Designing a minibinder against SsrA-binding protein

The surface this binder covers on SsrA-binding protein is a patch of small and hydrophobic residues on strands and loops, bordered by positively charged lysines and arginines. A 94-residue minibinder lays its own strands across the patch and reaches the border with its loops and second helix.

Target sequence: MTGRVAENRRARHDYQIEETVEAGLILTGSEVKSLRSGRASIAESYASEENGNLVLINANIPIYPAARENHEPKRMRTLLMKAKERDKYLNMIRRDGYTLVPLSLYFNQKGVAKLSIGLAKGRKKHDKREASKQRDWDRQKHRLLKEH

Starting binder sequence: MKVKDLEINGIKVKKFVYDEDFDMATIQLKKGKEQAVLQRDEDKEVYKLNVDDGIDVEDIIELFKKALKSKGLEYFIPDDFDEKIKSEYEDDLE

Each candidate is made from the best design so far, called the baseline, and compared with it. All structures and effects described here come from computation, with no experimental measurement.

What happens with N50D, which puts a charge on the binder's fourth strand where Asn50 rests against target Leu80? The change is predicted to be neutral and is not kept. Asp50 still meets Leu80, as its similar shape would suggest, while nearby binder Asp52 loses its salt bridge to target Arg86.

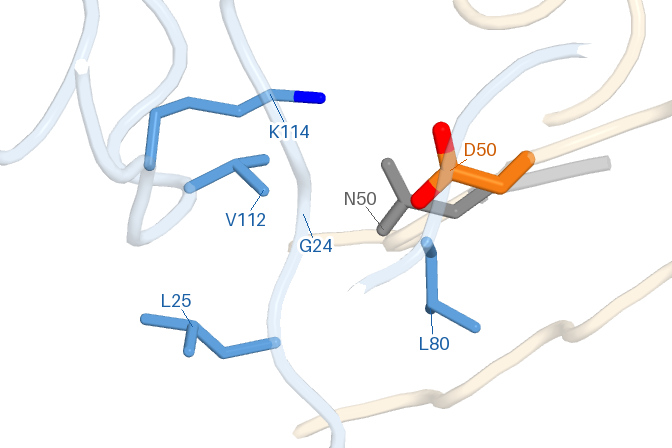
N50D is shown with the old side chain in gray, the new one in orange, and target residues including Leu25, Leu80 and Val112 in blue. Dashes in these pictures mark polar contacts in a single prediction; the discussion ignores those that don't recur across predictions.

How does E88L fare, placing leucine in the second helix where Glu88 lies against target Lys110? This candidate underperforms in silico and is dropped. Its placement on the target is too uncertain to describe new contacts, but removing a negative charge beside a lysine is a plausible cost.

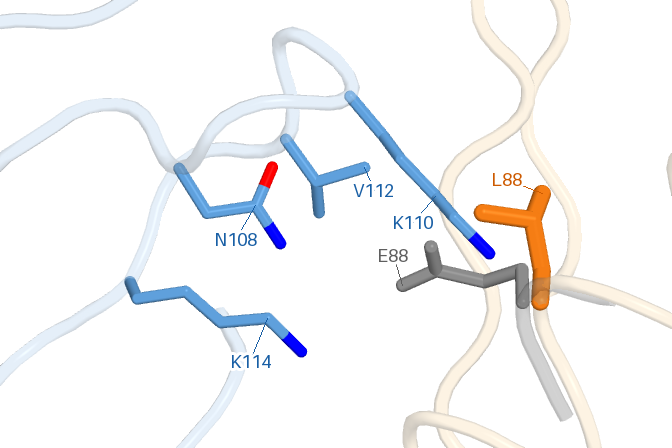
E88L is overlaid on the earlier pose, near target Asn108, Lys110 and Val112.

Binder Lys48, on the fourth strand, touches target Val112, so what does K48Q do? It is predicted to be beneficial and joins the baseline. Gln48 keeps that contact, reaches target Leu80 and hydrogen bonds to the backbone of target Leu25, although binder Ser87 loses a hydrogen bond to target Lys110. An uncharged amide probably suits this hydrophobic spot better than lysine while also satisfying an exposed backbone group.

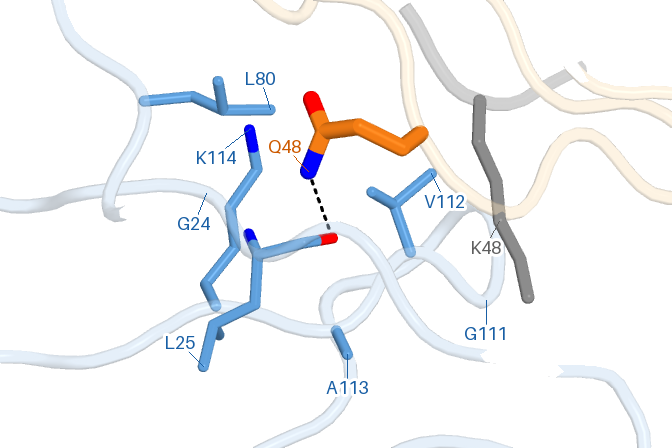
K48Q is shown among target Leu25, Leu80 and Val112.

What follows from K44Y, in a binder loop where Lys44 now has no stable partner on the target? The candidate outperforms the baseline in silico by a wide margin and replaces it. Tyr44 lies against target Val32, Lys33 and Arg36 and hydrogen bonds to Lys33. Its ring likely covers the hydrocarbon stems of basic side chains that would repel a lysine. Elsewhere, binder Glu20 gains a salt bridge to target Arg68, and binder Asn50 and Asp92 gain hydrogen bonds to target Met81 and Lys82, respectively.

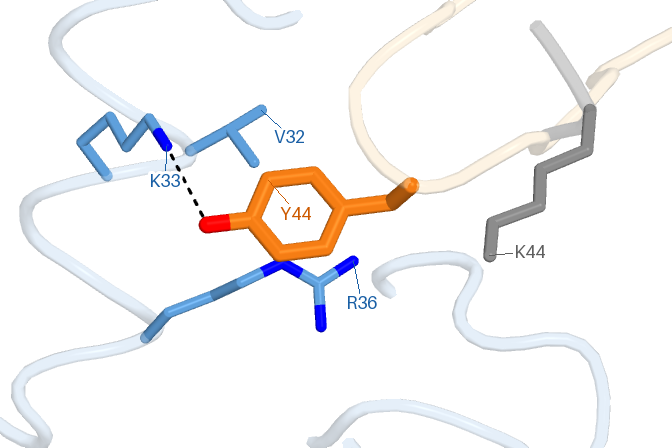
K44Y is shown beside target Val32, Lys33 and Arg36.

Binder loop residue Asp21 forms a salt bridge with target Arg68; does lengthening it through D21E matter? The predicted effect is neutral, so Asp21 stays. Glu21 preserves the bridge, presses against target Ala67 and Arg68, and hydrogen bonds to the backbone of Arg68 and Glu69. These added contacts do not explain the unchanged result.

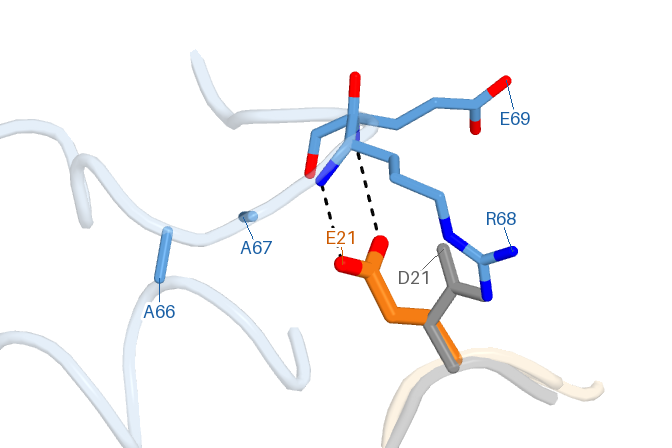
D21E is shown with target Ala66, Ala67, Arg68 and Glu69.

What about D43E together with Y47F, where binder loop residue Asp43 pairs with target Lys33 and fourth-strand Tyr47 only grazes target Val112? The candidate performs about like the baseline in silico, and neither change is kept. Glu43 retains the salt bridge and Phe47 the faint contact, though binder Glu20 loses its bridge to target Arg68. Preserving the acid and the aromatic ring may be enough here.

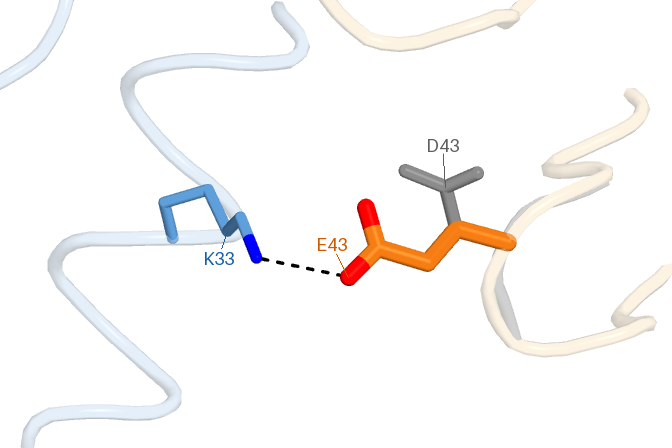
D43E is shown next to target Lys33.

In the baseline, binder Glu88 makes a salt bridge with target Lys110, so how does the similarly sized but uncharged E88Q compare? It is predicted to be strongly deleterious and is discarded. Gln88 hardly reaches Lys110, and binder Tyr44 loses its hydrogen bond to target Lys33. Since both leucine and glutamine fall short, the negative charge is probably what matters.

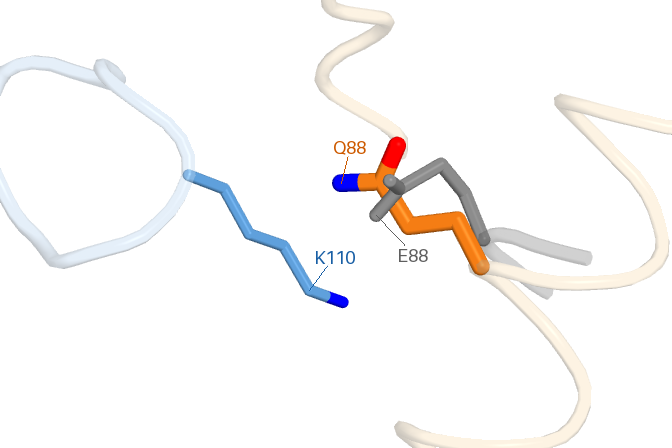
E88Q is shown next to target Lys110.

What does Y47V do, shrinking the binder tyrosine that only brushes target Val112? The candidate underperforms badly in silico, and Tyr47 remains. Val47 makes only glancing contacts with target Val32, Arg36, Val112 and Ala113. Binder Asp41 gains a salt bridge to target Arg36, but binder Asp43 and Tyr44 lose their polar links to target Lys33. Given that phenylalanine is tolerated alongside D43E, a ring here may support the binder's own fold and position the neighboring loop.

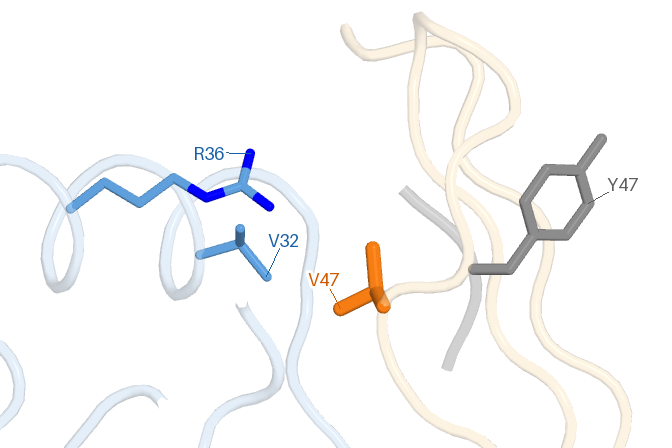
Y47V is shown with target Val32 and Arg36.

Binder Val46, also on the fourth strand, sits against target Gly111 and Val112; what is the effect of trimming it with V46A? The change is predicted to be neutral, leaving the baseline as it is. Ala46 touches Gly111 but no longer Val112, suggesting that the extra bulk of valine contributes little.

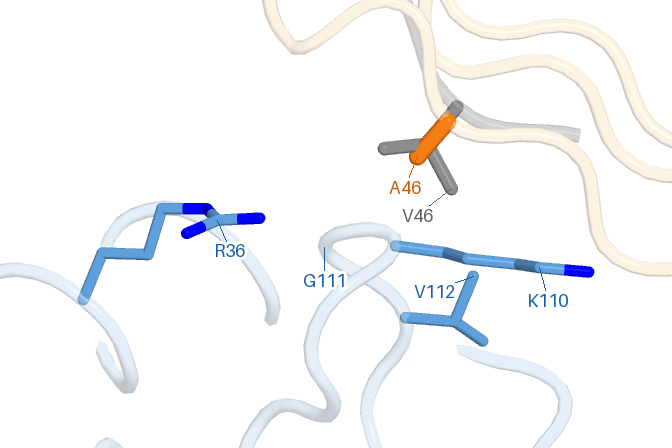
V46A is shown near target Lys110, Gly111 and Val112.

How does the design respond to D52I, replacing a binder loop aspartate that touches target Ala83 and pairs with Arg86? The predicted effect is strongly deleterious, and the change is dropped. Ile52 merely skims target Met81 and Lys82, while binder Lys33 and Glu34 take up contacts with target Arg86 and Ala83. Binder Tyr44 also loses hold of target Val32 and Lys33, so removing the acid may disturb the seating of the whole binder.

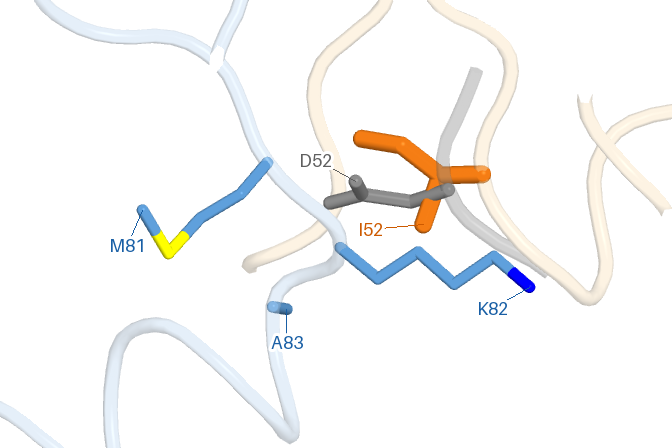
D52I is shown with target Met81, Lys82 and Ala83.

Near the end of the second helix, binder Asp92 hydrogen bonds through its backbone to target Lys82, so what comes of D92F? This candidate outperforms the baseline in silico and is carried forward. Phe92 keeps the backbone bond and also leans on Lys82, and binder Asn50 gains packing against target Met81. The ring probably makes use of the lysine's hydrocarbon stem, at a place where the acid has no salt bridge to give up.

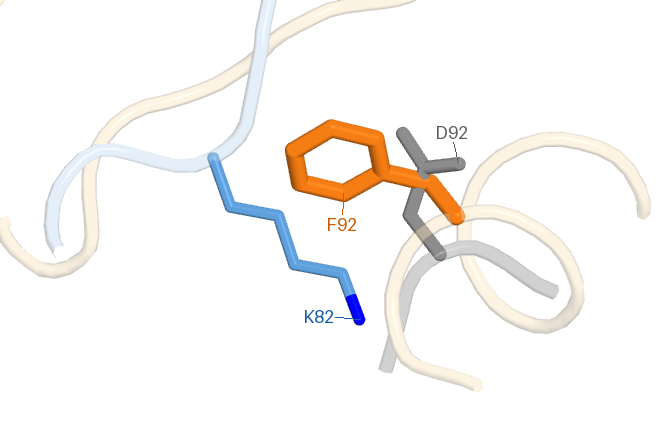
D92F is shown beside target Lys82.

What if D21E, at the aspartate paired with target Arg68, comes with K86L, at a second-helix lysine with no lasting target contact? Together they are predicted to be strongly deleterious, and both are set aside. Glu21 touches target Ala67 and Arg68 and bonds to the backbone of Arg68 and Glu69, but lacks the salt bridge. Leu86 finds no stable partner on the target. This candidate alone cannot show which change is responsible.

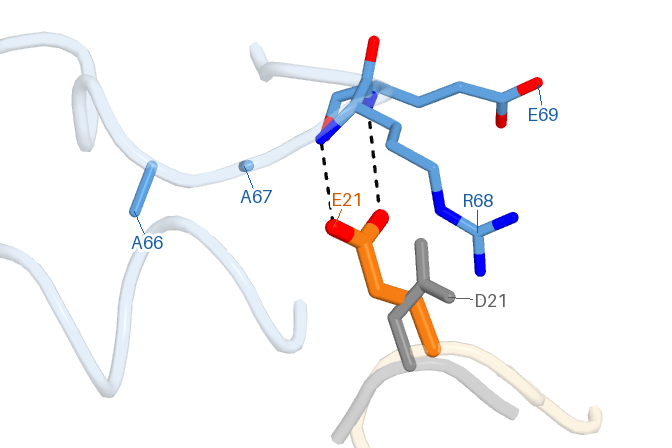
D21E is shown alongside target residues Ala66 through Glu69.

How does D21E behave by itself on this same baseline, again replacing the partner of target Arg68? It is neutral in silico and is not adopted. Glu21 makes the same contacts as in the preceding pair, again without the bridge. That points to K86L, alone or in combination, as the source of the previous loss, perhaps through an effect within the binder that target contacts do not reveal.

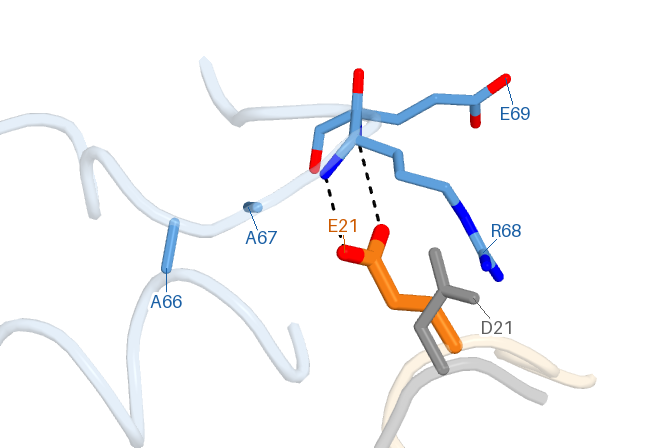
D21E is shown near target Ala67, Arg68 and Glu69.

What does an aromatic ring do in D52Y, at the loop position where binder Asp52 meets target Ala83 and forms a salt bridge with Arg86? The candidate underperforms by a wide margin in silico, so Asp52 stays. Tyr52 rests on target Met81 instead, binder Asn50 loses both its packing and its hydrogen bond there, and binder Tyr44 loses its hydrogen bond to target Lys33. Neither tyrosine nor isoleucine can balance the charge of target Arg86, which likely contributes to both losses.

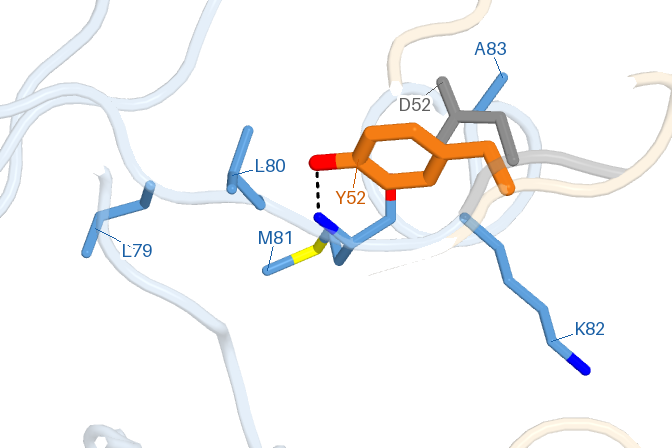
D52Y is shown with target Leu80, Met81, Lys82 and Ala83.

What comes of D21E with E45D, altering both the binder's link to target Arg68 and a fourth-strand glutamate that has no consistent target contact? The pair is predicted to be beneficial, and both changes enter the baseline. Glu21 now combines its packing and backbone hydrogen bonds with the Arg68 salt bridge, while Asp45 has no lasting partner on the target. E45D may help indirectly, but the contacts leave the gain unexplained, since the first, neutral D21E candidate has the same set.

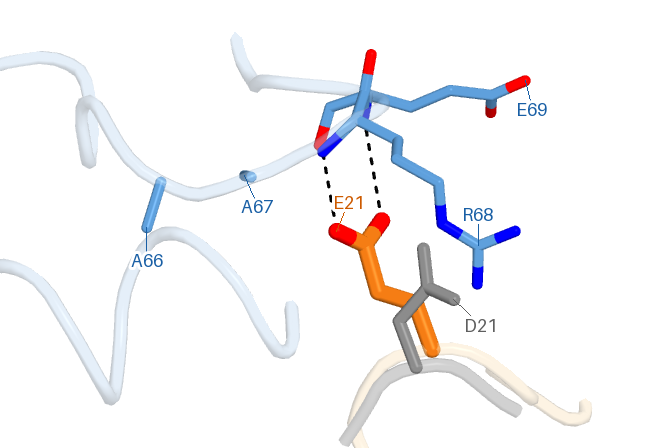
D21E is shown beside target Ala66, Ala67, Arg68 and Glu69.

How do F22L and L93D fare together, when binder loop residue Phe22 nestles among target Gly29, Ser30, Lys33, Tyr64 and Ala67, and second-helix Leu93 bonds through its backbone to target Lys82? The combination is predicted to be strongly deleterious and is not kept. Leu22 no longer reaches Gly29, and Asp93 has no consistent contact with the target. The binder shifts, bringing its Asp19 from target Gly29 to Arg68 and costing its Glu21 some contacts. The smaller leucine may fill the site less well, but neither change is tested alone, so the loss cannot be assigned to either.

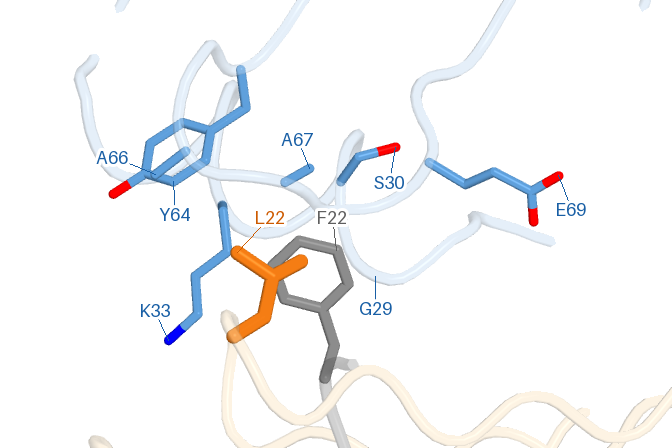
F22L is shown among target Gly29, Ser30, Lys33, Tyr64 and Ala67.

The best design overall carries K48Q, K44Y, D92F, D21E and E45D. It far outperforms the starting binder in silico, and its interface is predicted with confidence.

Final binder sequence: MKVKDLEINGIKVKKFVYDEEFDMATIQLKKGKEQAVLQRDEDYDVYQLNVDDGIDVEDIIELFKKALKSKGLEYFIPDDFDEKIKSEYEDFLE

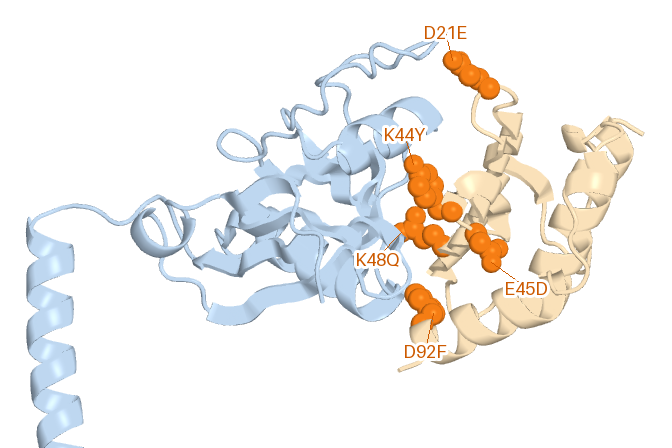
The final complex is shown with the target in pale blue, the binder in pale orange, and the side chains that differ from the start as orange spheres.

For this target, the predictions favor uncharged side chains over the central patch. Binder Val37 covers target Ile26 and Leu80, while the amides of binder Gln39, Gln48 and Asn50 hydrogen bond to the target backbone. Glutamine is preferred to lysine at binder position 48, whereas position 46 accepts alanine as well as valine, and position 50 tolerates aspartate in the starting design.

Around the basic border, the predictions favor a mix of acids and aromatic rings. Acids at binder positions 21, 43, 52 and 88 pair with target Arg68, Lys33, Arg86 and Lys110, respectively, and either aspartate or glutamate appears to serve at the first two. Binder Tyr44, lying against target Lys33 and Arg36, gives the largest predicted gain, and binder Phe92 adds another beside target Lys82. The clearest changes to avoid are removing the acid at binder position 52 or 88 and replacing the ring at position 47 with a small side chain, even though that ring scarcely meets the target. Binder Phe22, Lys86 and Leu93 are also safest left alone, though the evidence for them comes only from paired changes.